Researcher: The site on this DUF4440 domain-containing protein from Xanthomonadales mixes greasy methionines and aromatic rings with acidic and basic side chains. How does a minibinder cover the former while accommodating the latter?

The target sequence is MSLIILERITVMNLSKQQGEIERLENEFWKSIMDGAPEVATAMLTEPAVMVSGHGANKFDHAAYTRMAKDGRYKLTAYEISGMDVVFPRDDVAVASYHVNQKFEQNGKPIEMEVYDTSTWVKLDDRWRCVMHTESAAAPGH

The starting binder is SEEELRAAMARLFAQARWFALALIQEAEEEAEEEGEDPPLSDEAADAIFDFAEEEMMRQIEEELQ

Computed backbone of the complex, before any changes:
Amino acid sequence: MSLIILERITVMNLSKQQGEIERLENEFWKSIMDGAPEVATAMLTEPAVMVSGHGANKFDHAAYTRMAKDGRYKLTAYEISGMDVVFPRDDVAVASYHVNQKFEQNGKPIEMEVYDTSTWVKLDDRWRCVMHTESAAAPGH
Amino acid sequence: SEEELRAAMARLFAQARWFALALIQEAEEEAEEEGEDPPLSDEAADAIFDFAEEEMMRQIEEELQ
């Protein structure tokens, strides 16, 4: 097998795995909008890590499910853009992207832009998210 | 400005839910350590969200000084 052929096979495999990570990220966000936290916890390790402007914490699936079922904040729309995925190892993926989100709180629409990352590991032939970070975009967009 | 305040309020709401996640995890770990595994009541969860929102508001007010 020539080195050129091996390199082409490697590039095609990375592109396929990038597409799978992109699909999983969209499924996770859709689960938030759909109010279906069981879809999200099936893609999470236990524990997983969340980092935002409040701080950093590990959480288990029970805590995520309890938080997700609260009706105070409802995601009504989201748009992911600028996604990039890097693979430091065959079984590790790091995604980064921008999201424009719309929420309802007490019937009032709120719009917010964030920059998010997710760290995925492949366990038992399945990608599972270990860590998600979320940063508010700078004002004045 | 008014736009800056609206952006701060949106950030507050988004971050308050993640802070509430941390508090819920902590409460459930304490219950488990005591040999219990009760789900949080709706009243307890509401109180956690109220507290998280109050703390995010306080932090944003400090940033806007």
């Amino acid at each position: 097998m020539s080195l050129i052929i091996l390199e082409r096979i490697t590039v095609m495999n990375l592109s396929k795995q990038q597409g799978e990570i992109e699909r999983l990220e969209n499924e996770f966000w859709k689960s938030i909008m759909d109010g279906a936290p069981e879809v999200a916890t099936a893609m999470l390790t236990e524990p997983a890590v969340m980092v935002s402007g409040h701080g950093a914490n590990k959480f288990d699936h029970a805590a995520y499910t309890r938080m997700a079922k609260d009706g105070r904040y409802k995601l009504t729309a989201y748009e992911i853009s600028g996604m990039d995925v890097v693979f430091p190892r065959d079984d590790v993926a790091v995604a980064s992207y921008h999201v424009n989100q719309k929420f309802e709180q007490n019937g009032k629409p709120i719009e917010m832009e964030v920059y998010d990352t997710s760290t995925w590991v492949k366990l038992d032939d399945r990608w599972r998210c270990v860590m998600h970070t979320e940063s508010a975009a700078a004002p004045g967009h | 400005s008014e736009e800056e305040l609206r952006a701060a309020m949106a950030r507050l709401f988004a971050q308050a839910r993640w802070f509430a996640l941390a508090l819920i995890q902590e409460a459930e770990e304490e219950a488990e350590e005591e040999g219990e595994d009760p789900p949080l009541s709706d009243e307890a969860a509401d109180a956690i969200f109220d507290f998280a929102e109050e703390e995010m508001m306080r932090q944003i007010e400090e940033e806007l000084q």

Modeller: All structures and outcomes here are computed, not measured. The binder's first helix lays W18, L21 and I24 on a patch around the target's M67. Its second helix adds F49 and presents acids to the target's R66 and R72.

Researcher: Is L21F+D46K predicted to be a gain-of-affinity change?

Modeller: No, predicted affinity falls sharply. Binder L21 fits against the target's F59, A63 and M67, while binder D46 forms a salt bridge with target R72. The variant has no reliable pose. A ring may crowd the patch, or lysine may repel the arginine.

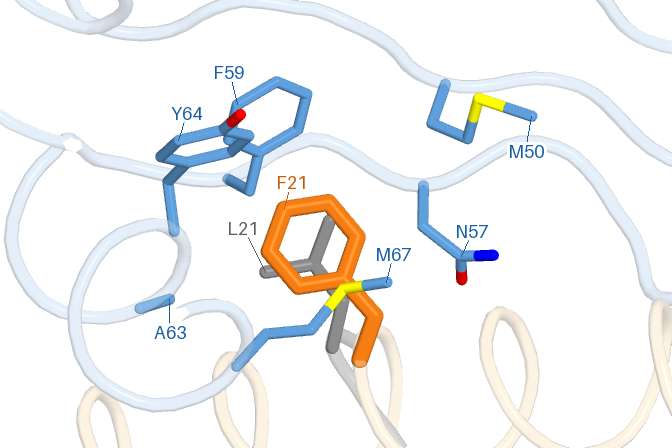
L21F near target F59, A63 and M67, with the old side chain gray, the new one orange and target residues blue. The close-ups each come from a single predicted structure, whose polar contacts are dashed; the description keeps to bonds found in a majority of the models.

Researcher: What consequence does A14K+F19L+E53R+M56K have for binding?

Modeller: Predicted binding becomes much weaker. In the starting design, binder A14 touches target M112, binder F19 and M56 flank target H54, and binder E53 pairs with target R72. The variant finds no dependable placement. Facing arginine with arginine is one plausible cause among several.

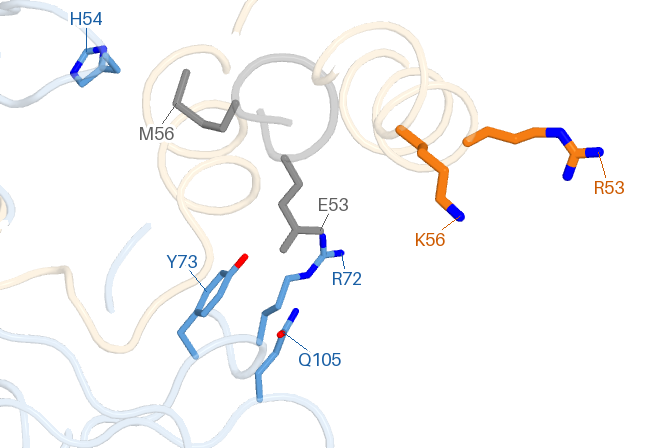
E53R and M56K laid onto the earlier pose, near target H54, R72 and Y73.

Researcher: Hypothetically, would I24M+D46L make the binder worse or better?

Modeller: Much worse, by prediction. Binder I24 rests on the target's A63, R66 and M67. Methionine is more flexible, and leucine at 46 cannot form the salt bridge to target R72. Either could matter, but the variant's pose is too uncertain to tell.

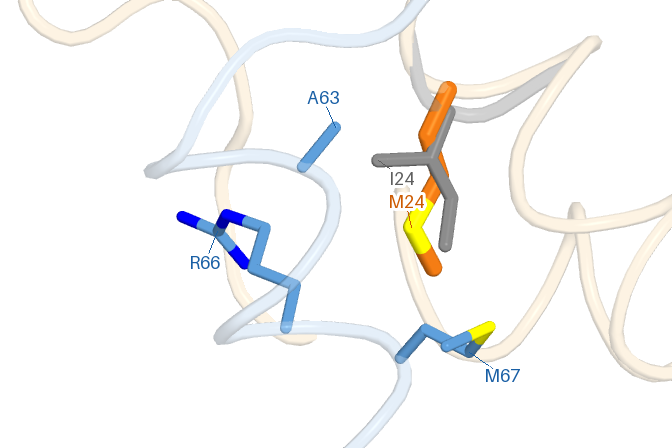
I24M near target A63, R66 and M67.

Researcher: Does A14N+E28D+F49Y+D50F gain affinity?

Modeller: No, computed affinity drops steeply, and no trustworthy pose emerges. Binder F49 lies against the target's M67, D70, R72 and Y73, where an added hydroxyl may fit poorly. Binder D50 gives up the charge that pairs with target R72. The swaps at 14 and 28 could also contribute.

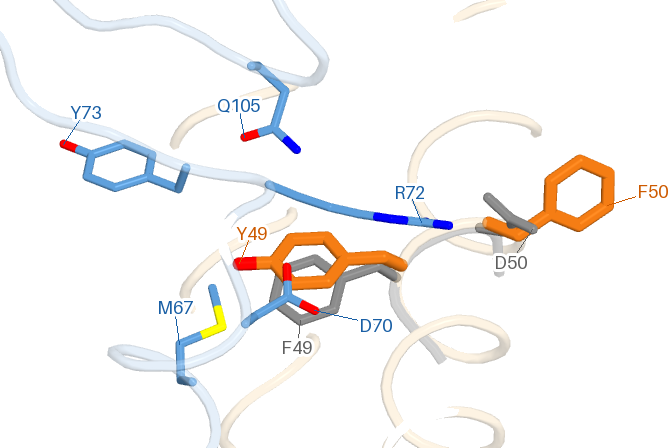
F49Y and D50F near target M67, D70, R72 and Y73.

Researcher: What does L12Y+R17K do to binding?

Modeller: Predicted binding becomes stronger, and this variant is now the current lead. Binder R17 packs on target Y73 and forms a salt bridge with target E134. K17 loses that bridge but lies against both M67 and Y73, so the slimmer chain may suit the patch. However, binder F13 loses target I110, and position 12 has no consistent contact before or after. The contacts do not clearly explain the gain, and neither swap can claim it alone.

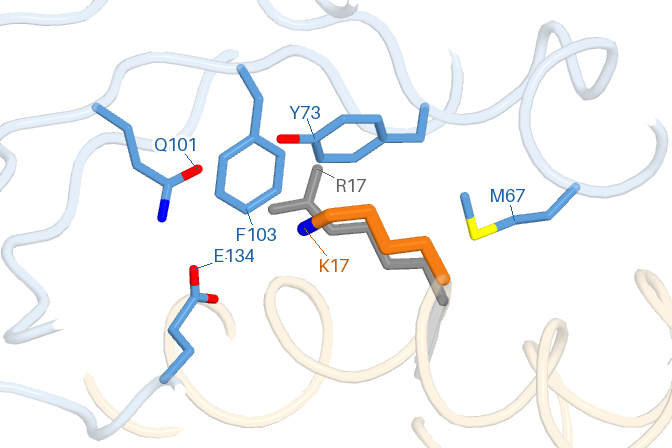
R17K near target M67, Y73 and E134.

Researcher: Would K17Q+F19G make the current lead worse or better?

Modeller: Far worse, in the prediction. Glutamine shortens the hydrocarbon stretch that binder K17 lays on target M67 and Y73. Glycine removes the binder ring touching target H54 and may loosen the helix. These are inferences, since the variant has no settled pose.

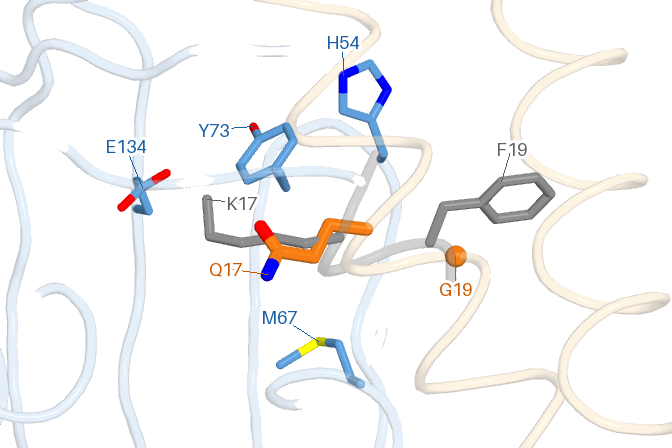
K17Q and F19G near target H54, M67 and Y73.

Researcher: Is K17L+F19N a gain-of-affinity pair?

Modeller: No, it greatly reduces predicted affinity and leaves the placement uncertain. Leucine offers hydrocarbon to target M67 and Y73, but it is branched and uncharged. Asparagine replaces the ring beside target H54 with a small polar group. Again, the two effects cannot be separated.

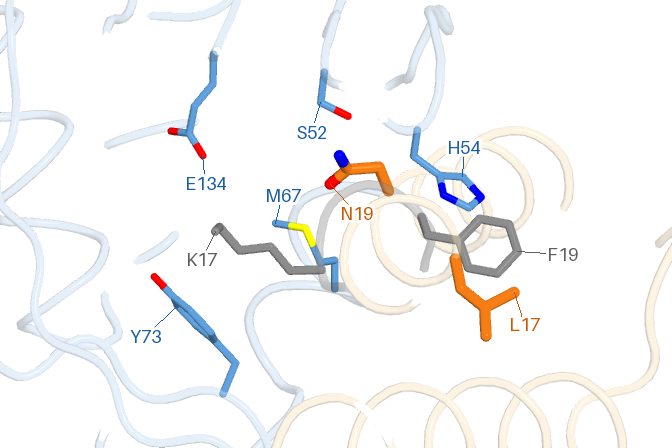
K17L and F19N laid onto the earlier pose, near target H54, M67 and Y73.

Researcher: What follows for binding from E28R+D42S?

Modeller: Binding is expected to become much weaker. Binder E28 sits near the like-charged target D60, so arginine looks attractive on paper. But serine removes binder D42's charge, which pairs with target R66 in the starting design. With no credible pose, it is unclear whether that loss or the new arginine is responsible.

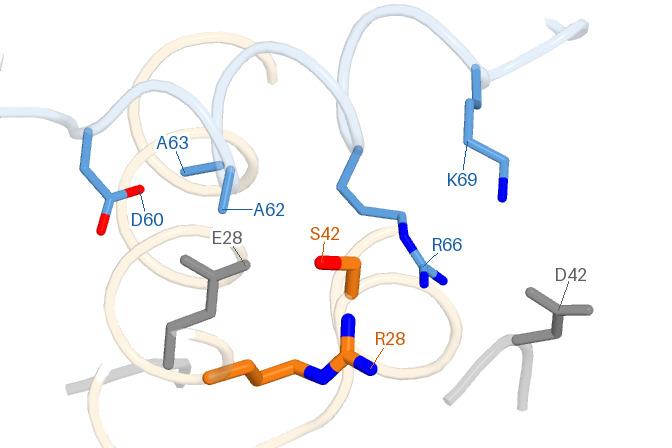
E28R and D42S laid onto the earlier pose, near target D60 and R66.

Researcher: Would F19Y+A22Y be worse or better?

Modeller: Worse, as modelled. Binder position 19 still touches target H54, and position 22 still touches target N57. The larger side chains find no new partners, but the contacts do not explain the decline.

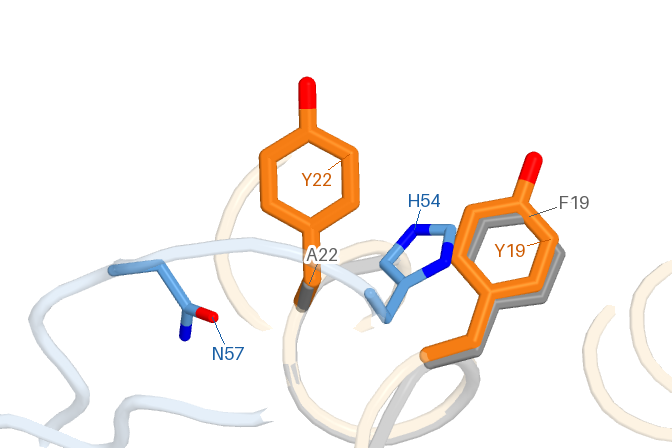
A22Y and F19Y near target H54 and N57.

Researcher: Does K17E+F19Y raise affinity?

Modeller: No, it reduces predicted affinity. Binder E17 keeps the contacts with target M67 and Y73, and Y19 stays on target H54, but binder W18 loses its hydrogen bond to target E134. A new acid near E134 may disturb that spot. F19Y appears in both this variant and the preceding one, so it is also suspect.

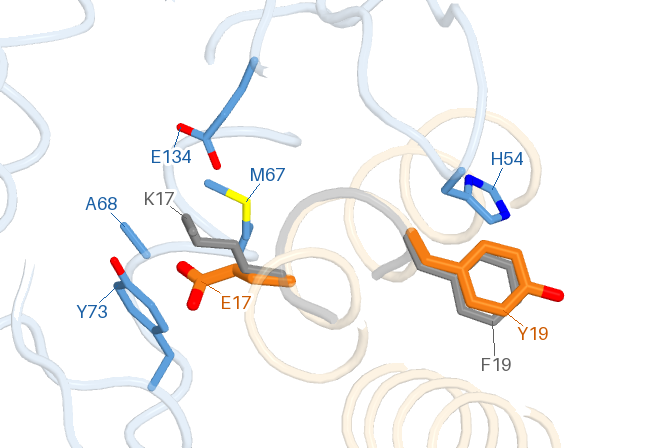
K17E and F19Y near target H54, M67, Y73 and E134.

Researcher: How does K17F+M56L affect binding?

Modeller: Computed binding becomes far weaker, with no convincing pose. Binder M56 only grazes target H54 in the current lead, so it has little contact to lose. A rigid ring at 17 may not fit where lysine lies against target M67 and Y73, though that swap is not isolated.

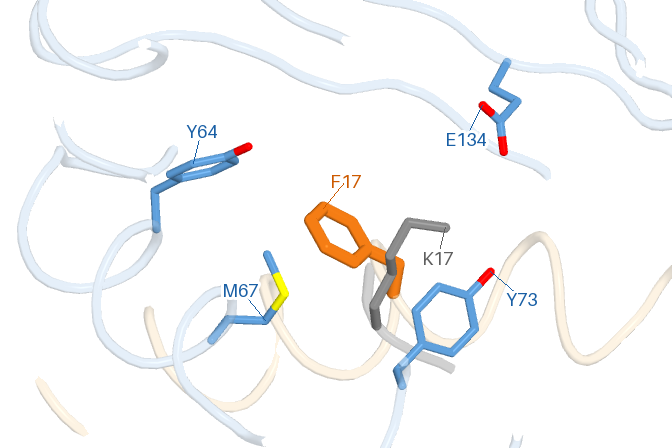
K17F near target M67, Y73 and E134.

Researcher: Would L40F+D46E leave the binder worse or better?

Modeller: Much worse, the prediction says. Binder L40, in the loop, hydrogen-bonds to target R66 through its backbone. F40 packs against that arginine instead, and binder A45 loses contact with it. Position 46 only brushes target R72, before and after. Binder F49 and E53 gain contacts with target Y73, and E53 adds packing on R72 but loses its bond to target N106. A disturbed grip on R66 may outweigh those gains.

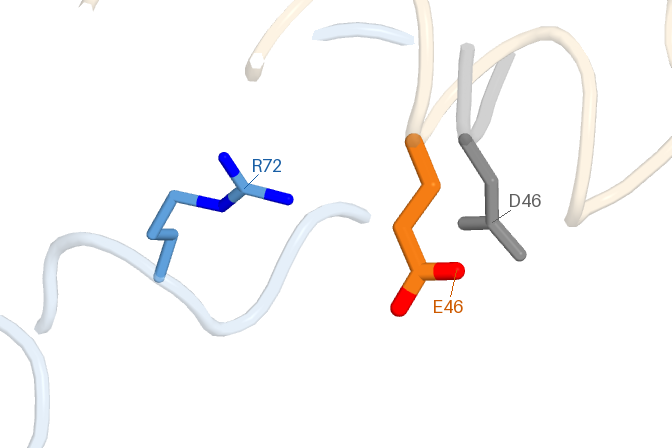
D46E near target R72.

Researcher: Is Q25K+E28I+E53T+Q59Y an affinity gain?

Modeller: No, predicted affinity is far lower, and the pose is unresolved. Binder Q25 packs on target F59 and A63 and hydrogen-bonds to the backbone of D60. Binder E53 links to the target's R72, Q105 and N106. Losing these polar links may cost more than removing binder E28's repulsion saves. Binder Q59 has only marginal contact with target H54.

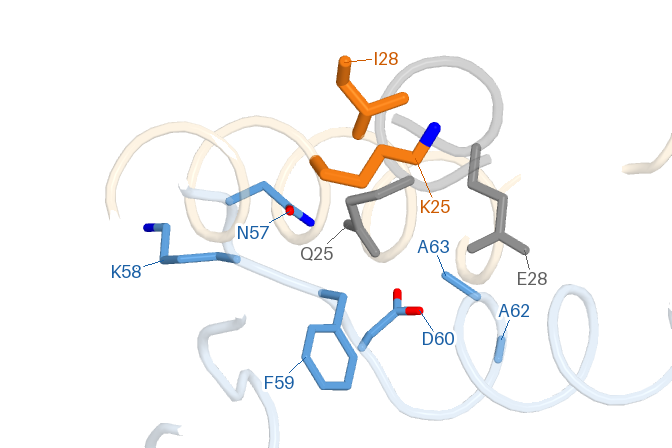
Q25K and E28I laid onto the earlier pose, near target F59, D60 and A63.

Researcher: What consequence does F13Y+K17G+A22G+E53P have?

Modeller: Modelled binding becomes much weaker, without a reliable pose. Binder F13 and A22 touch target Q105 and N57, respectively. Glycine at 17 removes the packing on target M67 and Y73, and proline at 53 removes the salt bridge to target R72. Proline and glycine may also destabilize the helices.

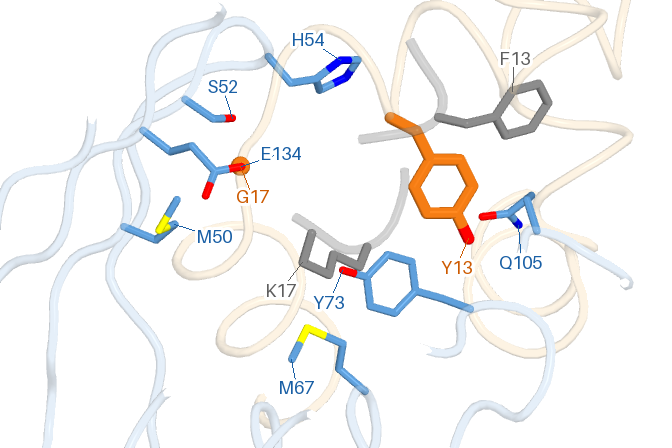
F13Y and K17G laid onto the earlier pose, near target M67, Y73 and Q105.

Researcher: Would F13R+Q15M make it worse or better?

Modeller: Worse, by prediction. Binder R13 reaches further than phenylalanine, adding target Y73 and I110 and a hydrogen bond to Q105. But M15 cannot make binder Q15's hydrogen bond to the backbone of target H54. Binder W18 trades target S52 for H54, and binder E53 trades its bonds to target Q105 and N106 for Y73. The new contacts apparently do not repay the lost ones.

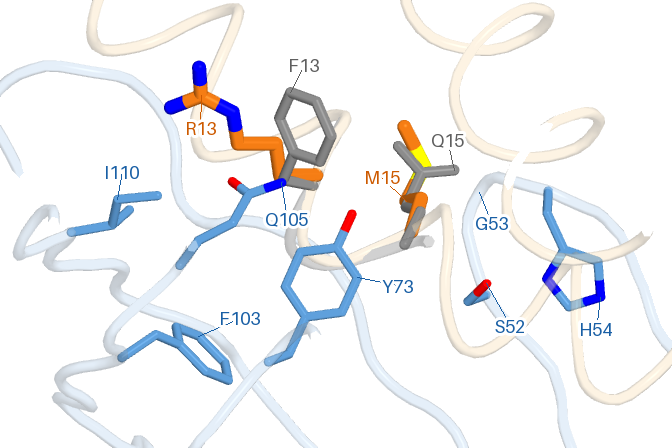
F13R and Q15M near target G53, H54, Y73 and Q105.

Researcher: Is A14S+A22G+A52V+Q59M a gain-of-affinity change?

Modeller: Yes, predicted affinity improves, making this the current lead. Binder S14 keeps alanine's contacts with target F103 and M112, while G22 only skims target N57. Binder position 52 still has no consistent partner, and 59 still just grazes target H54. Elsewhere, binder Q15 gains hydrogen bonds to the backbone of target G53 and E134, and K17 gains one to target Y73. The binder's R11 loses target A136, and its E53 loses the bond to target Q105. The first helix may seat better, but no single swap earns the credit.

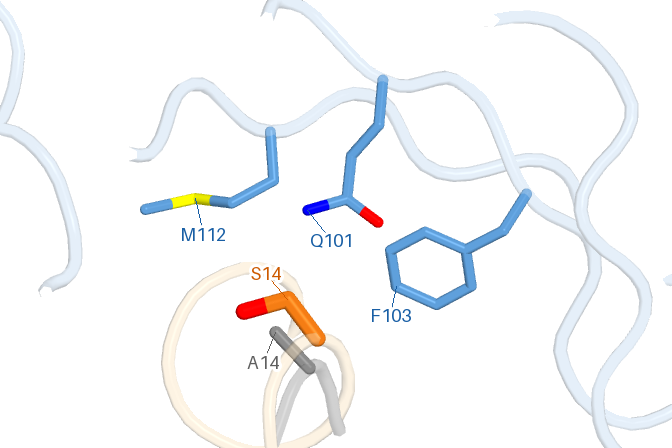
A14S near target Q101, F103 and M112.

Researcher: Which design is best overall?

Modeller: That one, which carries L12Y+A14S+R17K+A22G+A52V+Q59M. It is predicted to bind far better than the start, with a confidently modelled interface.

Its sequence is SEEELRAAMARYFSQAKWFALGLIQEAEEEAEEEGEDPPLSDEAADAIFDFVEEEMMRMIEEELQ

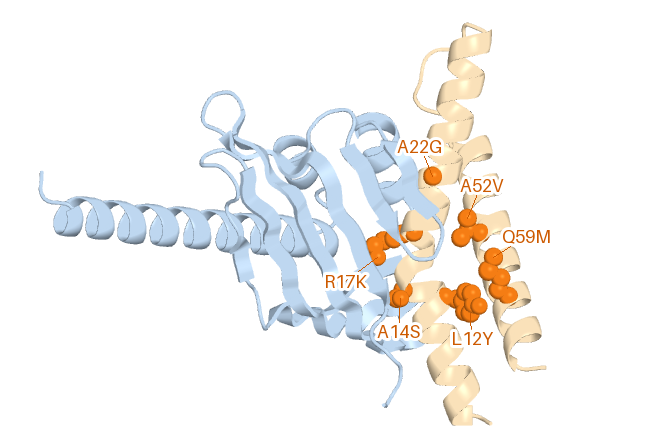
The final complex, with the target pale blue, the binder pale orange and side chains that differ from the start as orange spheres.

Researcher: So what does this target want from a binder?

Modeller: The predictions favor a hydrophobic core of binder W18, L21, I24 and F49 around target M67, with W18 also hydrogen-bonding to target E134. They favor lysine at 17, phenylalanine at 13 and 19, and small residues at 14 and 22. Around that core, binder Q15 and Q25 bond to the target's backbone, D50 and E53 pair with target R72, and the loop backbone at 40 and 41 holds target R66.

They disfavor variants that remove or reverse the acids facing those arginines, replace the glutamines, or add rings at 17, 21, 22 or 40. Every swap comes with others, so these preferences are inferences about combinations.